The target is a flavin reductase from an Anaerolineae bacterium, or possibly one domain of it: MQEHEKTARIRQAIRTFQYGLCVLTCGADEQARAASVTWVTQVSMRPRRVAVAIRRESHIYAALRETGMFALNVVGEGDKGLASAFFRYVEPTGNAFRDYPFEVGQYSGAPLLLDAVAWLECRVVEEANEGGDHGLFIADVLAGDVRHPDVHSMNLAATGWSYGG

The starting design is a minibinder of 81 residues: NSAADVTDEEVKEMVLIARGQMSPEDFKLFMEKTTKEQLREYAAKFLKMLSANRGADLMELNELHEQFFANVIAEVKAANQ

In silico complex, binder last:
Amino acid sequence: MQEHEKTARIRQAIRTFQYGLCVLTCGADEQARAASVTWVTQVSMRPRRVAVAIRRESHIYAALRETGMFALNVVGEGDKGLASAFFRYVEPTGNAFRDYPFEVGQYSGAPLLLDAVAWLECRVVEEANEGGDHGLFIADVLAGDVRHPDVHSMNLAATGWSYGG
Amino acid sequence: NSAADVTDEEVKEMVLIARGQMSPEDFKLFMEKTTKEQLREYAAKFLKMLSANRGADLMELNELHEQFFANVIAEVKAANQ
Repeated sequence: MQEHEKTARIRQAIRTFQYGLCVLTCGADEQARAASVTWVTQVSMRPRRVAVAIRRESHIYAALRETGMFALNVVGEGDKGLASAFFRYVEPTGNAFRDYPFEVGQYSGAPLLLDAVAWLECRVVEEANEGGDHGLFIADVLAGDVRHPDVHSMNLAATGWSYGG
Repeated sequence: NSAADVTDEEVKEMVLIARGQMSPEDFKLFMEKTTKEQLREYAAKFLKMLSANRGADLMELNELHEQFFANVIAEVKAANQ
């Protein structure tokens, strides 16, 4: 009934949503950037499109707007280390972020992390959610592959972590 | 949580997160200079911190992880000048 109780119940309800976890990468060379993201979904089959919501005040938001191109690097079940590494800015050195090596995506120019279980290369076609604290990027999927088909993707809820609400 | 109650899997999980949080040089030092018993002690402290902050979102959790592992590596460096 009280306003703060209503807010808490809404937050709890939103936190029942199920998410995976990806590391979003964009940019090349010393401008390459990587950040862990959870608000990712497919939003079209024809054409094949995904959407990702990115906090406007993050370093990756500005980089993504400059490139218009990115990769989604799917984090595997049990690899909390990969996810945690990119909760904050990590400077690239050569073809690696610290000790996380990558190859350069043929279509996006973005880092494709070798530790990821799958990856998608994407091109932004639309931004939305003006006035919200996250920008919504809708993107065409240009390429993708599964690196480790026998490894399940991470379930955010199973980690005990949450984001949003 | 005491060090005696920490499982091997809980230690491995803490170490994986440490690898993600520390520079390669700091992580190497951490693993070289920390005994098995010390790793269990750090894992126990890590789990206690997580338990005390149940419900934290990723932004809050990121700050907690950063503070925890910054303190760990500082202790290791001070002990092994």

The site combines a helical stretch of the target, bearing Lys80 and Ser84, with loops bearing Phe87, Arg88, Arg98 to Tyr100 and Trp161 to Tyr163. The binder's first helix and the turn after it face target Lys80, Ser84 and the Arg98 loop, while its fourth helix lies against Phe87, Trp161 and Tyr163. Every structure and outcome here is a computational prediction, and no binding was measured.

## Round 1: S23E and Q67K

If S23E and Q67K are made, the binder is predicted to bind the target better. Binder position 23, in the loop after helix 1, only grazes target Arg98 as either serine or glutamate, and position 67 makes no lasting contact. Binder Arg19 gains a hydrogen bond to the backbone of target Asp99. An acid near Arg98 is plausibly favorable, but the substitutions cannot be credited separately. Both enter the working design.

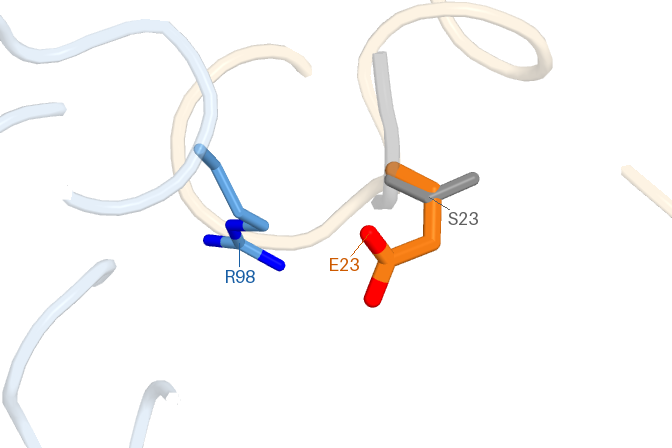
S23E beside target Arg98, with the old side chain gray, the new one orange and target residues blue. Throughout, dashed lines are the polar contacts of just the one model drawn; the text counts only contacts that most of the models share.

## Round 2: Q21F and P24K

The Q21F/P24K variant is predicted to bind far worse, and the model cannot place it reliably. In the working design, Gln21 of helix 1 hydrogen-bonds to target Ser84, and Pro24 of helix 2 rests against target Arg98 and Asp99. Phenylalanine cannot form those side-chain bonds, and lysine brings positive charge near Arg98. Either could be responsible, and neither is kept.

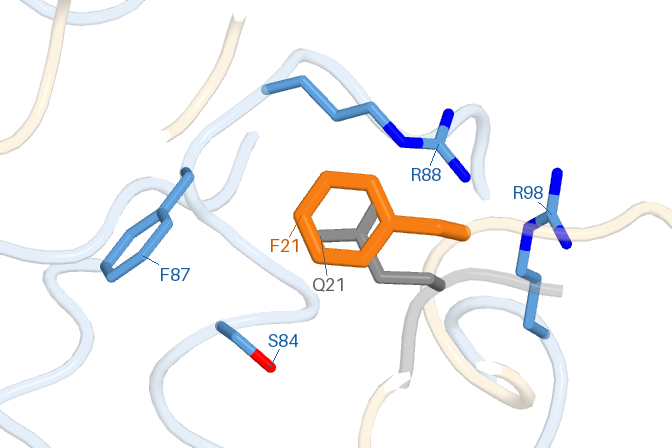
Q21F with target Ser84, Phe87, Arg88 and Arg98.

## Round 3: G20V

Carrying G20V, the binder is expected to attach far less firmly. Gly20, in helix 1, hydrogen-bonds through its backbone to target Arg98, whereas the valine variant has no dependable placement. This close approach probably leaves no room for a branched side chain, and glycine stays.

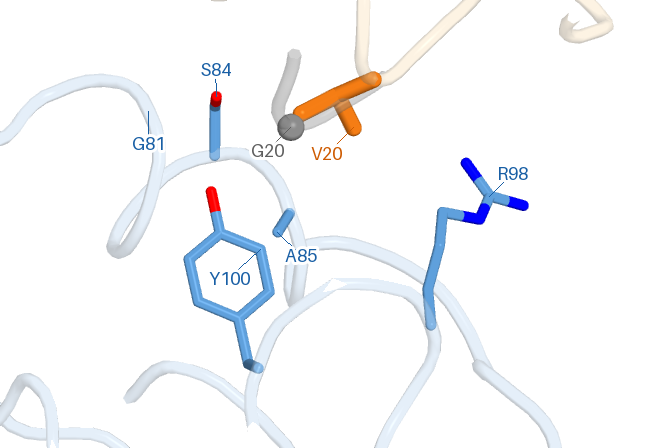
G20V among target Gly81, Ser84, Ala85, Arg98 and Tyr100.

## Round 4: F27Y and N62G

If F27Y and N62G are made, the binder is expected to bind better. Position 27 stays clear of the target. In helix 4, Asn62 lies against target Phe87, which glycine only brushes, but binder Leu61 now reaches that ring and Glu63 forms a salt bridge with target Arg88. Binder Gln21 and His65 each lose a hydrogen bond to target Ser84. Removing the side chain may let the helix settle differently, although Tyr27 could also contribute. Both substitutions are kept.

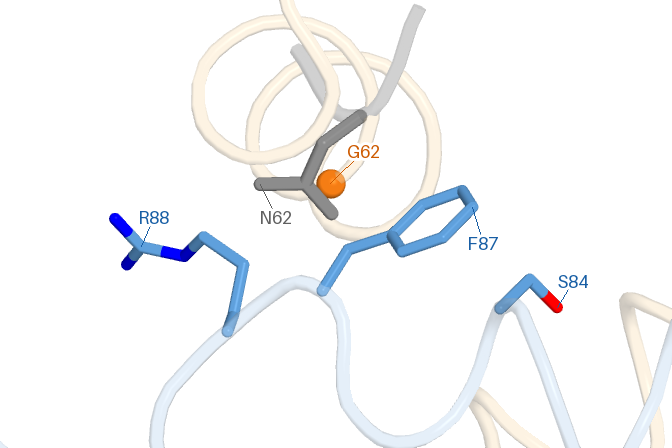
N62G near target Ser84, Phe87 and Arg88.

## Round 5: G20Y and Q21M

The G20Y/Q21M variant is expected to bind far worse, with no trustworthy modelled arrangement. Gly20 and Gln21 tie the binder's backbone to target Arg98, and the glutamine also bonds to the backbone of target Ser84. Tyrosine likely crowds the space that seems too small for valine, while methionine lacks the amide. The pair is discarded.

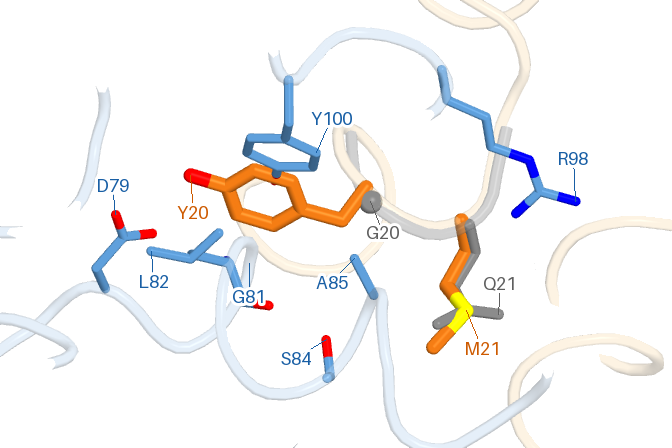
G20Y and Q21M, laid onto the earlier design's pose, near target Gly81, Ser84, Arg98 and Tyr100.

## Round 6: G62F

Carrying G62F, the binder is predicted to attach less firmly. The new ring does press against target Phe87 and Arg88, but binder Asp57, Met59 and Leu61 lose their contacts with target Tyr163, Arg55 and Phe87, respectively. Bulk here appears to gain local contact at the expense of its neighbors, so Gly62 remains.

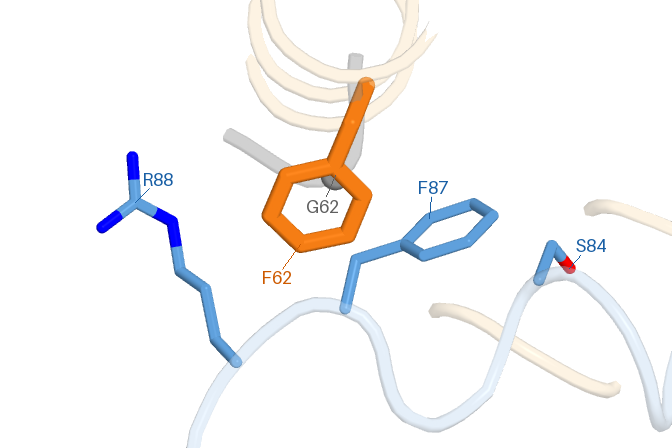
G62F beside target Ser84, Phe87 and Arg88.

## Round 7: E10Q and K12A

If E10Q and K12A are made, binding is predicted to improve. Neither binder position touches the target consistently, before or after. Elsewhere, binder Gln21 and His65 recover their hydrogen bonds to target Ser84, and Glu23 settles against target Arg98. The contacts do not explain how removing these charges has that effect. Both substitutions join the working design.

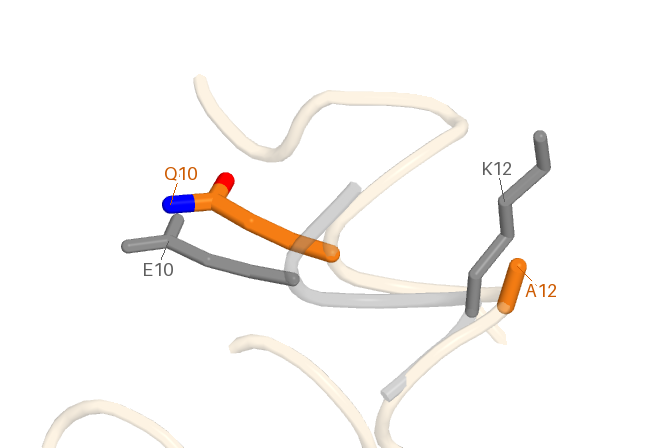
E10Q and K12A, with no target residue near enough to be drawn.

## Round 8: L58N and H65V

The L58N/H65V variant is computed to bind far worse, and its position on the target is uncertain. In helix 4, Leu58 nestles among target Phe87, Trp161 and Tyr163 and shares a backbone hydrogen bond with Ser162, while His65 bonds to target Ser84. Polar asparagine is a poor match for aromatic surroundings, and valine cannot replace the histidine's bond. Both are dropped.

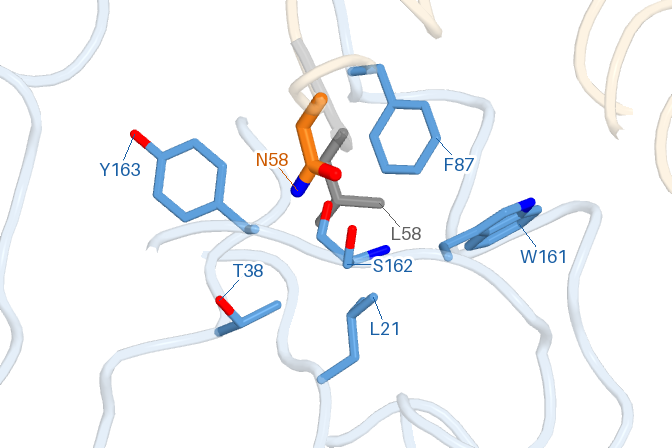
L58N among target Leu21, Thr38, Phe87, Trp161, Ser162 and Tyr163.

## Round 9: P24E

Carrying P24E, the binder is expected to attach far less firmly. Proline's contacts with target Arg98 and Asp99 vanish, glutamate makes no lasting replacement, and binder Glu23 no longer rests against Arg98. The compact ring probably both fits this loop and shapes the start of helix 2, and an acid may also be repelled by Asp99. Pro24 is retained.

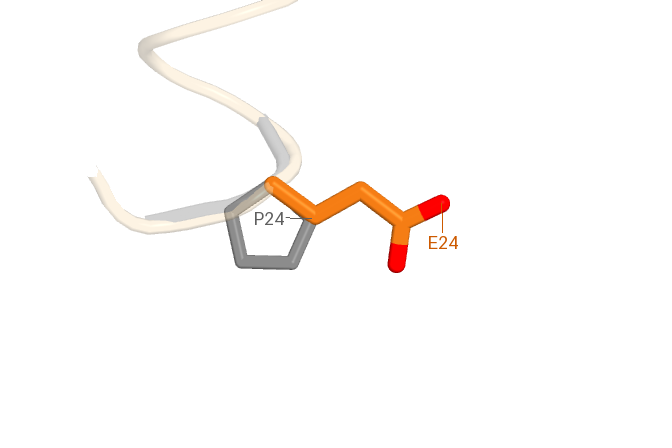
P24E, with the old binder laid onto the new pose and no target residue near enough to be drawn.

## Round 10: M22K and E23Y

If M22K and E23Y are made, the binder is predicted to bind far worse. Loop position 22 only skims target Arg98 in either form, but tyrosine gives up the salt bridge and packing that Glu23 makes with it. Binder Arg19 and Pro24 each lose a contact with target Asp99, and Gln21 loses a bond to Ser84, although His65 gains contact with Phe87. Replacing an acid and adding a base beside an arginine could both be costly. Neither is adopted.

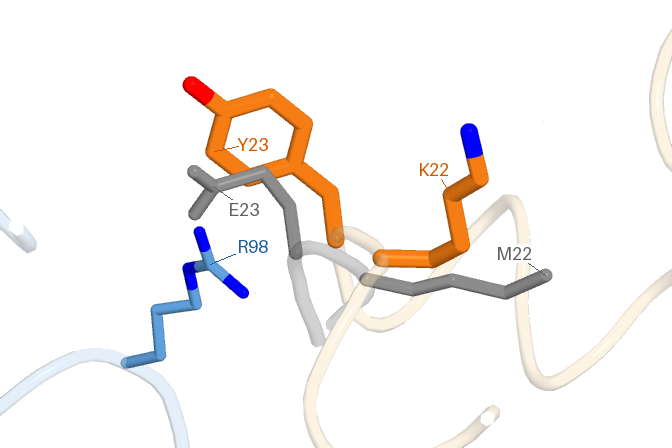
M22K and E23Y beside target Arg98.

## Round 11: L58N and H65Y

The L58N/H65Y variant is predicted to bind worse. Binder Asn58 keeps the contact with target Phe87 and the backbone bond to Ser162, but loses Trp161 and Tyr163. Tyr65 exchanges histidine's bond to target Ser84 for packing against Ser84 and Phe87 and a hydrogen bond to Trp161. Because this variant differs from that of round 8 only at position 65, tyrosine appears better tolerated than valine alongside Asn58, perhaps by restoring contact with the aromatic patch. The working design is unchanged.

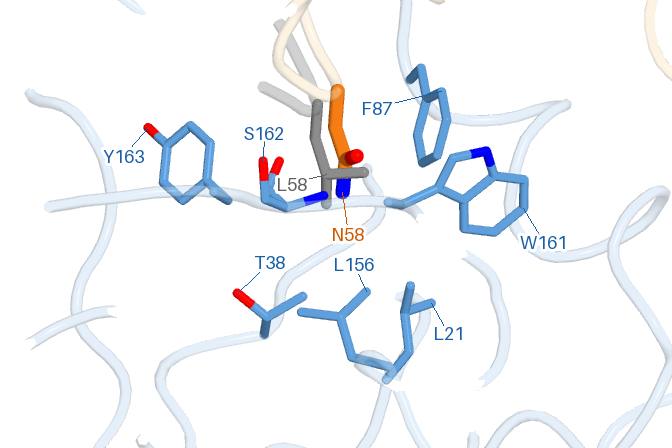
L58N with target Leu21, Thr38, Phe87, Leu156, Trp161, Ser162 and Tyr163.

## Round 12: E23K and H65W

Carrying E23K and H65W, the binder is expected to attach less firmly. Lysine loses the salt bridge to target Arg98, as like charges would suggest. Tryptophan covers target Ser84, Phe87 and Trp161 but lacks the histidine's hydrogen bond, and binder Ile17 and Leu61 slip away from target Lys80 and Phe87. The cost cannot be divided between the substitutions, and both are set aside.

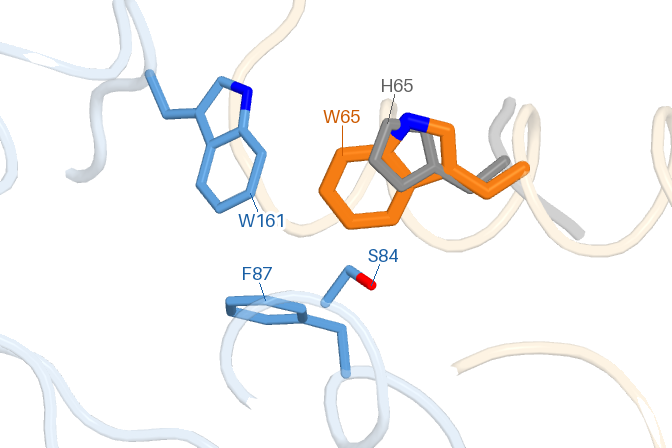
H65W against target Ser84, Phe87 and Trp161.

## Round 13: P24S

If P24S is made, the binder is predicted to bind worse. Serine hydrogen-bonds to target Asp99, but proline's packing is gone, as is the salt bridge from binder Arg19 to Asp99. The penalty is milder than with glutamate, perhaps because serine is small, uncharged and still reaches the loop. Proline stays.

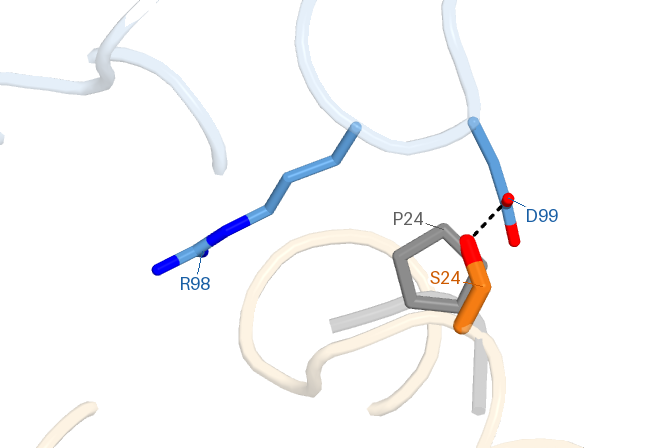
P24S beside target Arg98 and Asp99.

## Round 14: I17G and A56S

The I17G/A56S variant is expected to bind far worse, and no reliable complex emerges. Binder Ile17 lies against target Lys80, whereas loop residue Ala56 has only a glancing contact with target Ser162. Glycine removes a nonpolar surface and may loosen helix 1, making it the likelier cause, though this is not isolated. Neither is kept.

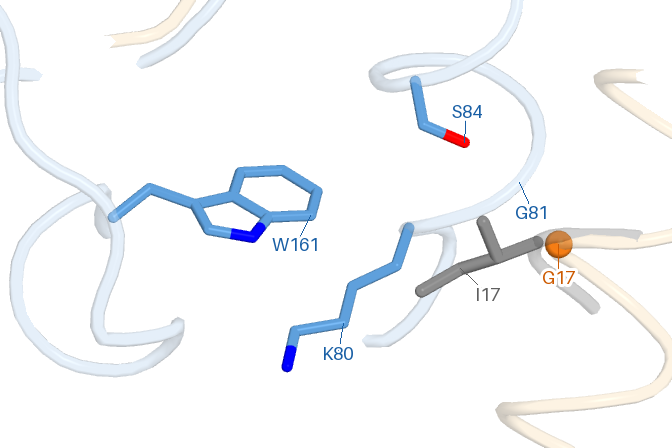
I17G near target Lys80, Gly81, Ser84 and Trp161.

## Round 15: E66A

Carrying E66A, the binder is predicted to attach more firmly. In helix 4, Glu66 forms a salt bridge with target Arg88; alanine instead rests against the arginine, and binder Glu63 adds packing to its own salt bridge there. A second acid may be unnecessary, and the small, helix-favoring alanine may let Arg88 sit more snugly. The substitution is kept.

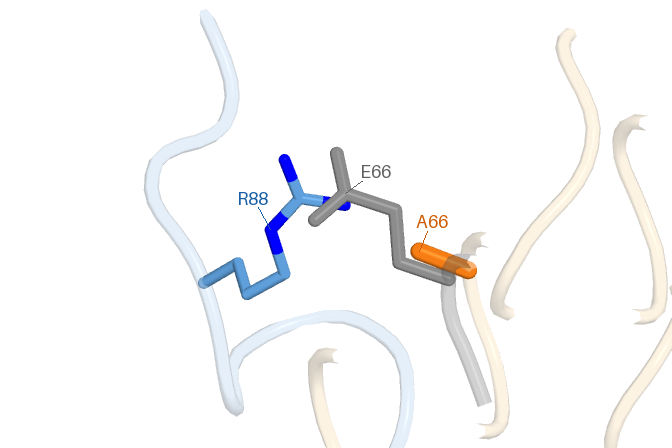
E66A beside target Arg88.

## What the target favors

The best design overall carries E10Q, K12A, S23E, F27Y, N62G, E66A and Q67K. It is predicted to bind far better than the start, with a confidently modelled interface.

Its sequence is: NSAADVTDEQVAEMVLIARGQMEPEDYKLFMEKTTKEQLREYAAKFLKMLSANRGADLMELGELHAKFFANVIAEVKAANQ

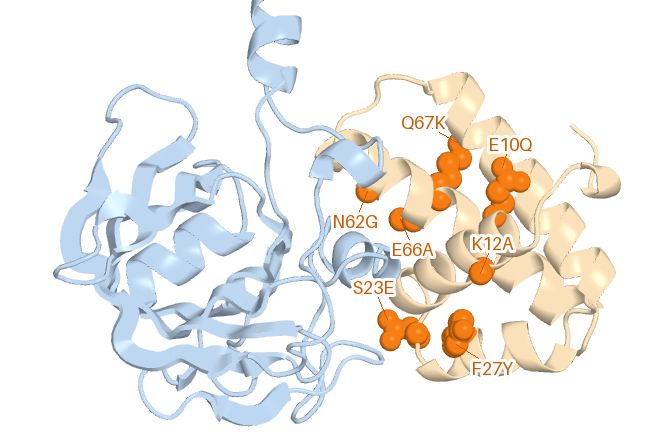
The final complex, with the target pale blue, the binder pale orange and side chains that differ from the start as orange spheres.

Along helix 1 and the following turn, the predictions favor glycine at binder position 20 and proline at 24, both supported by single substitutions. Paired substitutions also suggest keeping nonpolar Ile17 against target Lys80, the amide of Gln21 at Ser84, and an acid at 23 for Arg98. Binder Glu13 and Arg19 pair with target Lys80 and Asp99, but are never varied.

Along helix 4, the predictions favor hydrophobic Leu58 among target Phe87, Trp161 and Tyr163, and hydrogen-bonding His65 at Ser84, though neither is changed alone. Binder Met59 and Leu61 extend the nonpolar contact, while small residues at 62 and 66 accompany the salt bridge from Glu63 to target Arg88. The predictions argue against bulk at 20 or 62, replacing Pro24 and, less certainly, positive charge beside target Arg98. A new local contact does not appear to help when it displaces those around it.